# Swaps in a minibinder designed against a bacterial GlcNAc-PI de-N-acetylase

Target sequence: MNILVVAAHADDEVLGVGGTILRHIQEGNRVTVAILSEGITSRRATRDEVGMEELERLKNDARQAAEILGSPEIRFFDLPDNRFDGLDLLDIVKPIESLIEEIQPELVYTHFFGDLNIDHVLTARAVLTACRPLPEASVRRILAFEVPSATGWGFPNQPFVPTVFVDVSLTLPAKLKAMEAYRSEIRPYPHPRAVRAIDERARTWGTQVGMAAAEPFVLIRELVP

Starting binder: GEEEKEEASKELKKALKKYVKEQKKEGKKVTAYSMLLFLQRRAPDFTIKDYAKIIDKDFLKYLSEDYVNQKGYTALVKAAQ

Modelled complex:
Amino acid sequence: MNILVVAAHADDEVLGVGGTILRHIQEGNRVTVAILSEGITSRRATRDEVGMEELERLKNDARQAAEILGSPEIRFFDLPDNRFDGLDLLDIVKPIESLIEEIQPELVYTHFFGDLNIDHVLTARAVLTACRPLPEASVRRILAFEVPSATGWGFPNQPFVPTVFVDVSLTLPAKLKAMEAYRSEIRPYPHPRAVRAIDERARTWGTQVGMAAAEPFVLIRELVP
Amino acid sequence: GEEEKEEASKELKKALKKYVKEQKKEGKKVTAYSMLLFLQRRAPDFTIKDYAKIIDKDFLKYLSEDYVNQKGYTALVKAAQ
Repeated sequence: MNILVVAAHADDEVLGVGGTILRHIQEGNRVTVAILSEGITSRRATRDEVGMEELERLKNDARQAAEILGSPEIRFFDLPDNRFDGLDLLDIVKPIESLIEEIQPELVYTHFFGDLNIDHVLTARAVLTACRPLPEASVRRILAFEVPSATGWGFPNQPFVPTVFVDVSLTLPAKLKAMEAYRSEIRPYPHPRAVRAIDERARTWGTQVGMAAAEPFVLIRELVP
Repeated sequence: GEEEKEEASKELKKALKKYVKEQKKEGKKVTAYSMLLFLQRRAPDFTIKDYAKIIDKDFLKYLSEDYVNQKGYTALVKAAQ
């Protein structure tokens, strides 16, 4: 099965789907991860060189995290970090549509729309638009993931209430190791993105459904042919 | 101890070989994940590294011949490092 993960920012794919990505690969599926934004780096002569080095380090960290998660294919895009609301929605939709046409995924993961980060919200909308259920569409299932420190911190009438739980007890150690590969993104406990906090959250989700650890999702749409 | 774990690992490998042969005989798919599940249910206190040592190259012939299932085995080995 061909699977596409669409994340607004580097590390979102690990935070939301990391254990599930590795499990899919171990189950014999093809996973592609699209990272839409590469950061807010401005381009100046001296500072542009430092900014480019920081971007390359972030991309290299993403590649190391992907390697730990079973080497999904990774696709980098250059949408402006924390400024997706300055784009026409079509500028976000078109690259996703092109990728869907190339990959022909049956399963798509993206952000939950109830999120503090506007880039996550606009990514969710763009993915749903790109995944229109037209007669020749490949996409059969769309799952929305959470990102700690953003999802559920939006408006109170948009809670993240998961309906799909993936058992990640066998892949959680790799998820945590993949988060540590993002060296500039490591946070001390009790930050929601601290490695210990990520471990605790997966175990807490798991015990709600009789699993030792789980990654939760909201089912957006499922087509059963 | 280590001697008890090594003996248990040998028994688990024998049980896993029997399981994968039965699955193939029944026309059921064998994946890196299905082998991990088998071991987890029988030795839940073992680590991912322990499981990866048991699922060695002897099991490659039981995986589907397609590229994607071979990648699943490579991912299992990599995750244990």

All structures and binding changes here were computed from predicted interfaces, not measured.

## Y33→N and A75→L

Binder Y33 hydrogen-bonded to target R23, packed against R23, Q26, E27 and L170, and shared a backbone hydrogen bond with Q26. A75 grazed target L22, I25 and G70.

This candidate's predicted engagement faded sharply, leaving the starting design as the incumbent, the best so far. No reliable pose emerged. Asparagine probably could not cover the surface that the aromatic ring had, though the bulkier L75 may also have interfered.

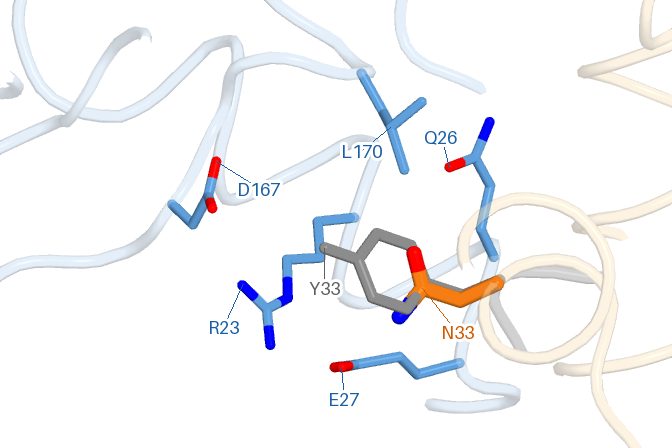
Y33→N laid onto the earlier pose near target R23, Q26, E27 and L170, with the old side chain gray, the new one orange and target residues blue. These views use one predicted model apiece and draw its polar contacts as dashes; a bond that most other predictions lack is treated as absent in the text.

## L37→K and V68→S

Binder L37 only brushed target L170, while V68 packed against G28, N29 and R30.

Swapping in both gave a stronger predicted binder, which became the incumbent. K37 formed a salt bridge with target D167, and S68 kept only the G28 contact. Pairing a long, positive side chain with that carboxylate plausibly helped, but neither swap was tested alone.

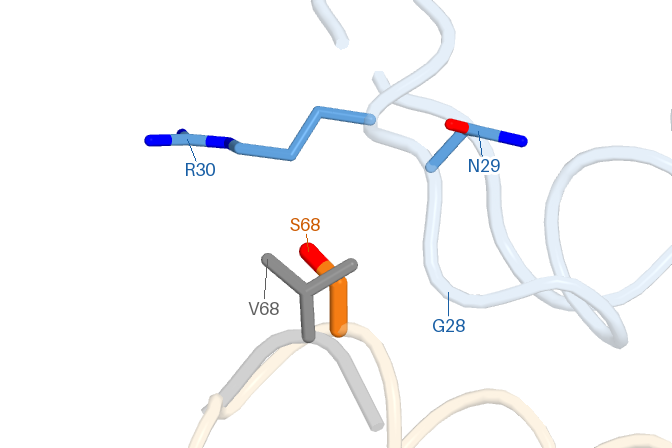
V68→S beside target G28, N29 and R30.

## K37→F and L76→F

Binder K37 held the salt bridge to target D167, and L76 lightly touched Q26.

There was reason to expect weaker binding from this pair, so it was dropped. F37 merely skimmed target L170, and F76 did the same at Q26. The likely cost was giving up a charge pair for rings that found little to pack against.

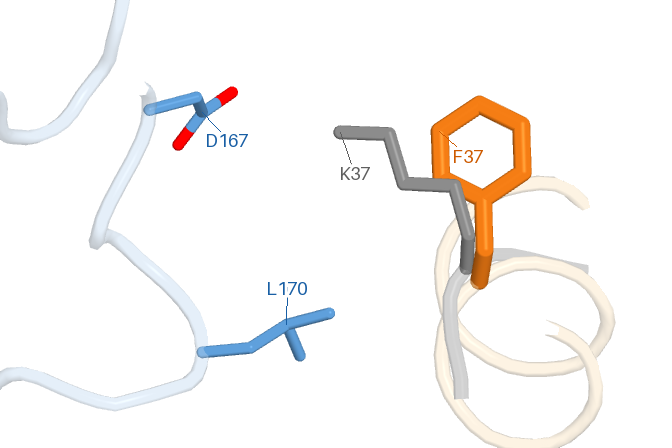
K37→F with target D167 and L170.

## L36→Y and L76→I

Binder L36 made glancing contact with target Q26 and L170, and L76 with Q26.

Against the incumbent, this candidate's computed binding was judged worse, and it was set aside. Y36 packed onto target L170, while I76 had no consistent contact. The added packing did not explain the decline. Isoleucine's branching may have suited the helix less well, or tyrosine may have crowded its neighbors.

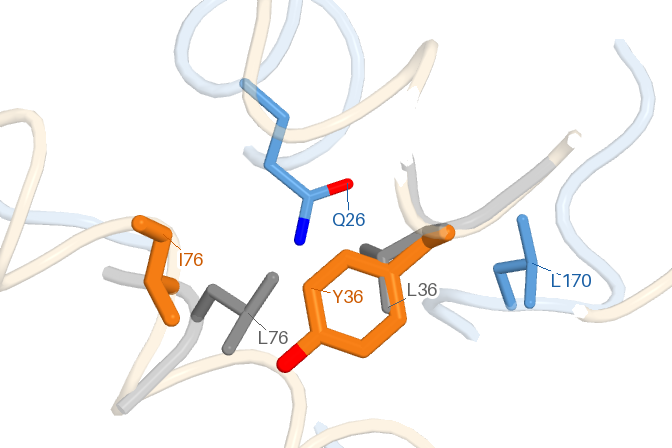
L36→Y and L76→I near target Q26 and L170.

## A32→R, K37→V and I48→V

Binder A32 sat against target Q26, joined by a backbone hydrogen bond. K37 paired with D167, and I48 packed on L170.

The model estimated that these swaps greatly diminished binding, and none was kept. It found no convincing pose. Arginine may have been too large for such a close backbone approach, while the valines removed a charge and shortened a hydrophobic side chain. Any of these could have contributed.

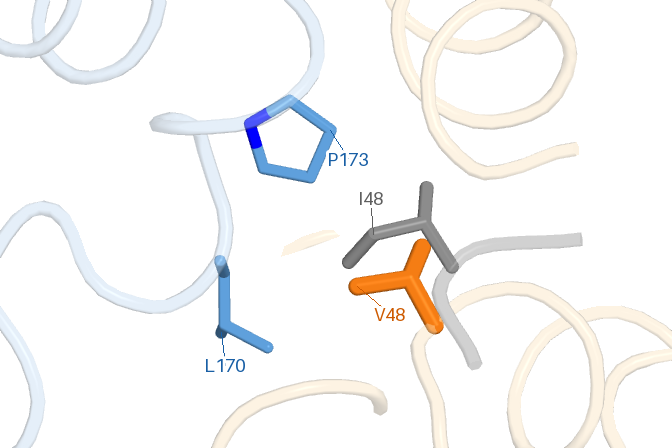
I48→V near target L170 and P173.

## V20→A and N69→S

Binder V20 had no lasting contact with the target, and N69 grazed target E27 and G28.

This candidate was predicted to gain affinity and took over as incumbent. A20 still made no steady contact, and S69 just brushed target G28. The contacts offered no clear explanation.

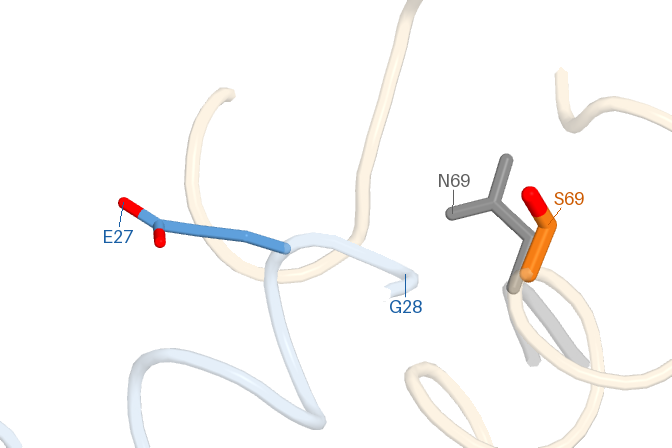
N69→S beside target E27 and G28.

## A32→G, L76→A and A79→L

Binder A32 packed and backbone-bonded with target Q26, which L76 also brushed. A79 lay at the fringe of target L22, Q26, A174 and K177.

Predicted engagement intensified, and all three swaps entered the incumbent. G32 kept the backbone bond, A76 still grazed Q26, and L79 lightly touched L22, Q26 and L170. Elsewhere, binder K37 gained packing on target L170, I48 on P173 and K71 on I25, while Q81 lost its backbone bond to K177. Less bulk around Q26 may have let the binder settle closer, though no single swap could be credited.

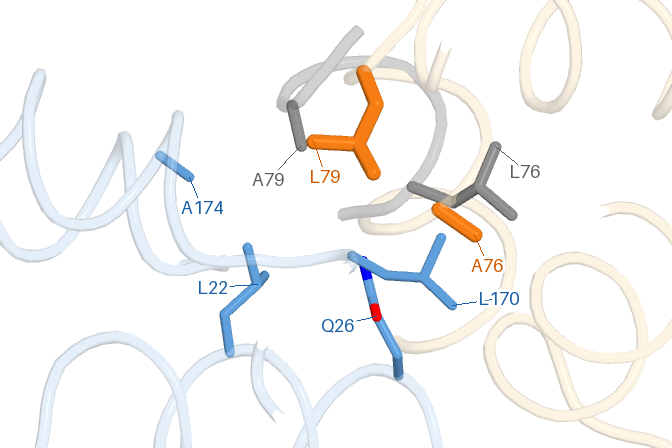
A79→L and L76→A with target L22, Q26, L170 and A174.

## G32→S and K37→P

Binder G32 made the backbone bond to target Q26. K37 paired with D167 and packed on L170.

Swapping these in left a much weaker predicted binder, and the incumbent stayed. No dependable pose was found. Proline was the likelier culprit, since it removed the charge and tends to disrupt helices. Serine's size alone seemed a poor explanation, because alanine had fitted there earlier.

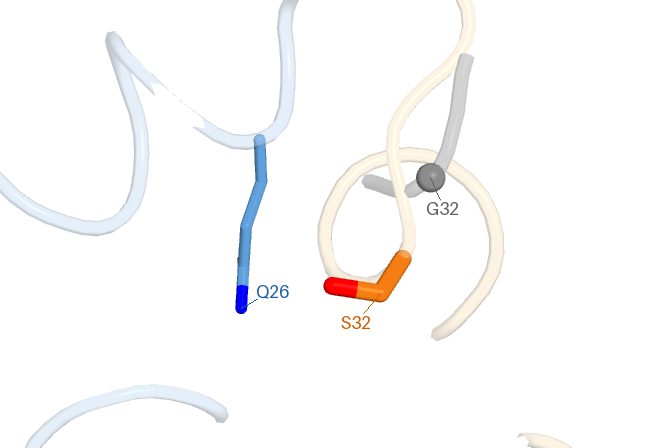
G32→S laid onto the earlier pose beside target Q26.

## G72→A and A76→N

Binder G72 skimmed target I25 and Q26, and A76 skimmed Q26.

There was reason to expect far weaker binding, so neither swap advanced. The complex could not be placed with confidence. Both swaps enlarged residues on the same helix face, which might have crowded target Q26.

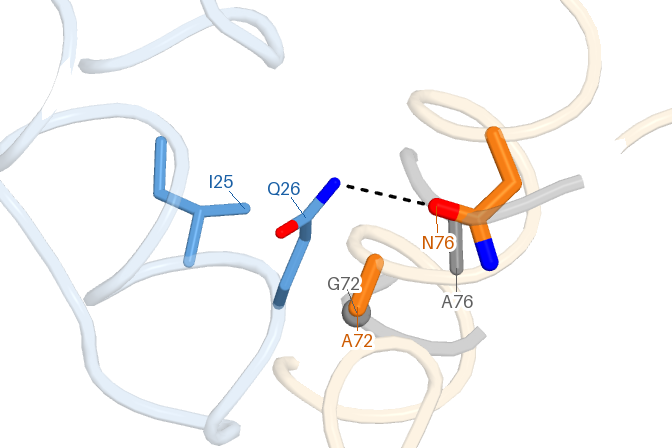
G72→A and A76→N near target I25 and Q26.

## A76→N and L79→A

Binder A76 lay just within reach of target Q26, and L79 of L22, Q26 and L170.

This candidate's modelled binding was judged much worse than the incumbent's, and it was discarded. N76 hydrogen-bonded to target Q26, and binder S68 to the G28 backbone. However, A79 lost steady contact, I48 left target P173, and K78 lost its bond to the backbone of target E67. The new polar contacts apparently did not make up for those losses.

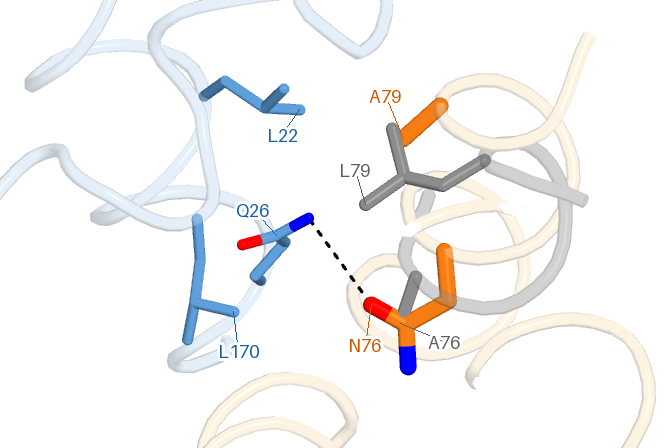
L79→A and A76→N with target L22, Q26 and L170.

## G72→A, A76→N and L79→A

Binder G72, A76 and L79 all lightly touched target Q26, with G72 also near I25, and L79 near L22 and L170.

The model estimated a steep fall in binding, and the incumbent held. A72 packed on target Q26, N76 grazed it, and A79 brushed L22 and Q26. Binder Y67 gained packing on target R30, and S68 bonded to the G28 backbone. These added contacts did not explain the fall, though they hinted at a shifted helix.

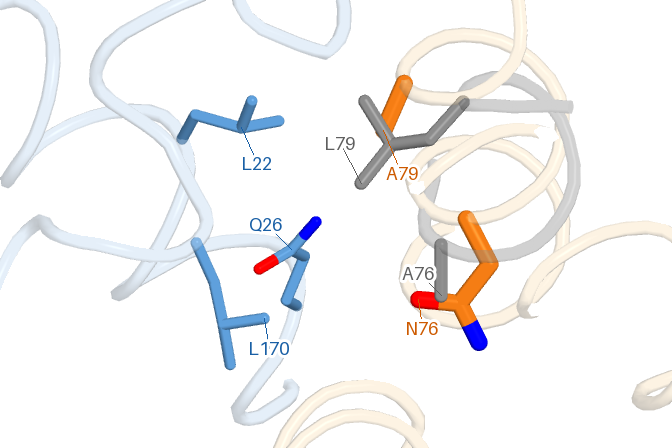
L79→A and A76→N from this triple swap, near target L22, Q26 and L170.

## K49→E and A76→N

Binder K49 had no regular target contact, while A76 brushed target Q26.

The candidate was predicted to lose considerable affinity and was not kept. E49 stayed off the target, and N76 hydrogen-bonded to Q26. Binder K78 traded its bond to the backbone of target E67 for a salt bridge with that residue. Suspicion fell on N76, although the charge reversal could have acted indirectly.

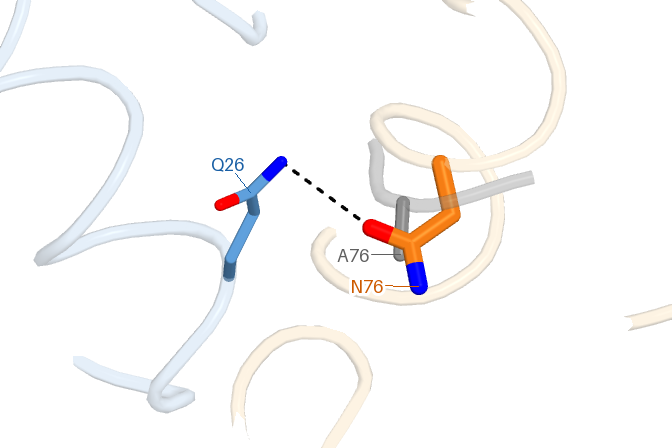
A76→N beside target Q26.

## G72→A and L79→A

Binder G72 bordered target I25 and Q26, and L79 bordered L22, Q26 and L170.

Predicted engagement faded markedly, so the incumbent remained. A72 packed on target Q26, and A79 no longer reached L170. Binder K78 again switched to a salt bridge with target E67, and Q81 regained its backbone bond to K177. This pair was therefore costly even without N76. The added methyl at 72 may have propped the helix away, or the leucine at 79 may have been missed.

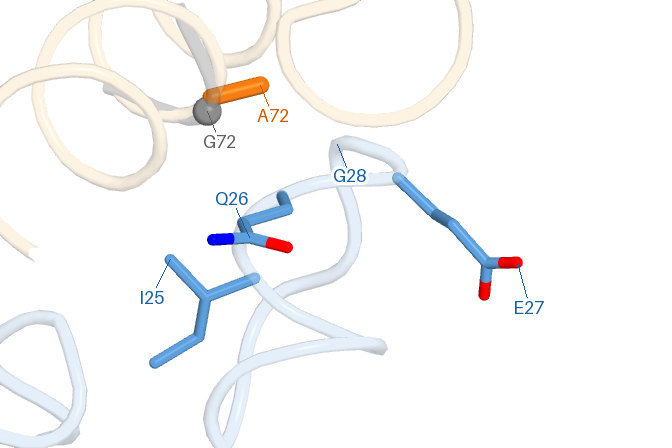
G72→A beside target I25, Q26, E27 and G28.

## D56→N and A76→N

Binder D56 sat in a loop without steady target contact, and A76 grazed target Q26.

Swapping in two asparagines produced a far weaker predicted binder, which was dropped. N56 stayed clear of the target and N76 only brushed Q26, so the contacts revealed little. Asparagine's weak helix preference relative to alanine was one possible cause at 76.

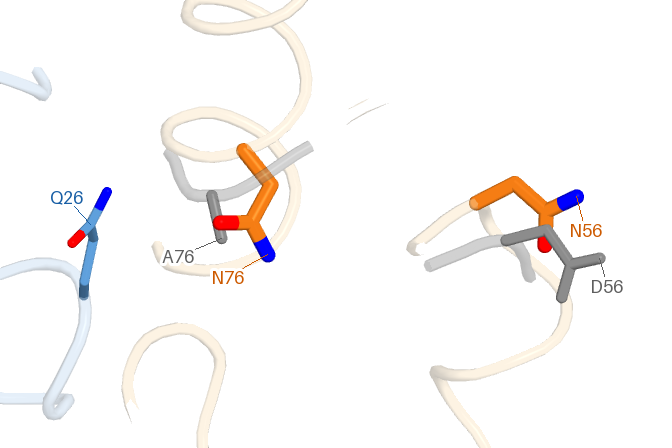
A76→N and D56→N, with target Q26 drawn.

## F59→I and A76→N

Binder F59 made no persistent target contact, and A76 lightly touched target Q26.

There was reason to expect much weaker binding, and the incumbent was retained. I59 stayed off the target, while N76 packed on L22 and bonded to the L170 backbone. Binder D66 and S69 gained contacts along target I25, Q26 and G28, but I48, Y51 and K71 lost their packing on P173, L170 and I25, respectively. The binder seemed to have shifted off its hydrophobic footing. Every N76 candidate had fared badly whatever its partner swaps, which implicated the asparagine.

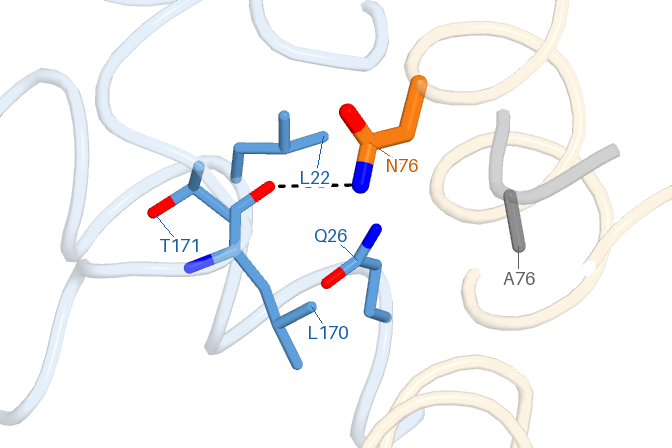
A76→N near target L22, Q26, L170 and T171, with the old binder laid onto the new pose.

## The resulting design and the target's preferences

The best design carried V20→A, A32→G, L37→K, V68→S, N69→S, L76→A and A79→L. Its modelled interface was confident, and its predicted binding far better than the start's.

Final binder: GEEEKEEASKELKKALKKYAKEQKKEGKKVTGYSMLKFLQRRAPDFTIKDYAKIIDKDFLKYLSEDYSSQKGYTAAVKLAQ

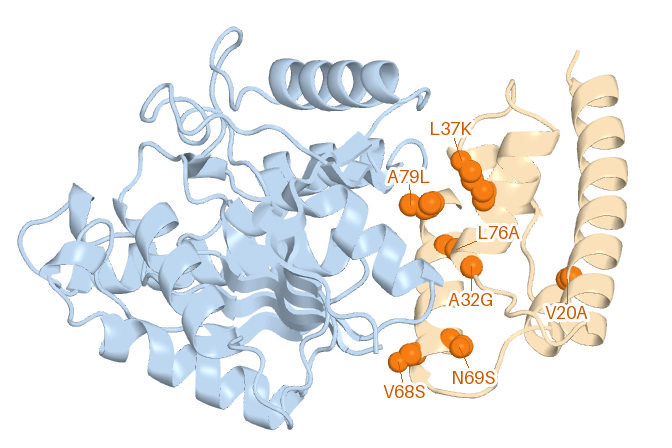
The whole final complex, with the target pale blue, the binder pale orange and side chains that differ from the start as orange spheres.

The predictions favored an interface built around target Q26 and L170. Binder G32 and Y33 made backbone bonds to Q26, with the tyrosine also bonding to R23 and spanning E27 and L170. Hydrophobic I48 and Y51 helped cover L170, and I48 reached P173.

Around that core, they favored long polar side chains: binder K37 for target D167, Q40 for S169, K71 for I25 and S71, and K78 for the E67 backbone. Small residues at binder 32, 68, 69, 72 and 76 went with the best result, as did leucine at 79, though their separate contributions were unresolved.

The predictions argued most consistently against asparagine at 76, even when it added a hydrogen bond. They also disfavored the combinations that replaced Y33 or K37, introduced arginine at 32, or paired alanines at 72 and 79.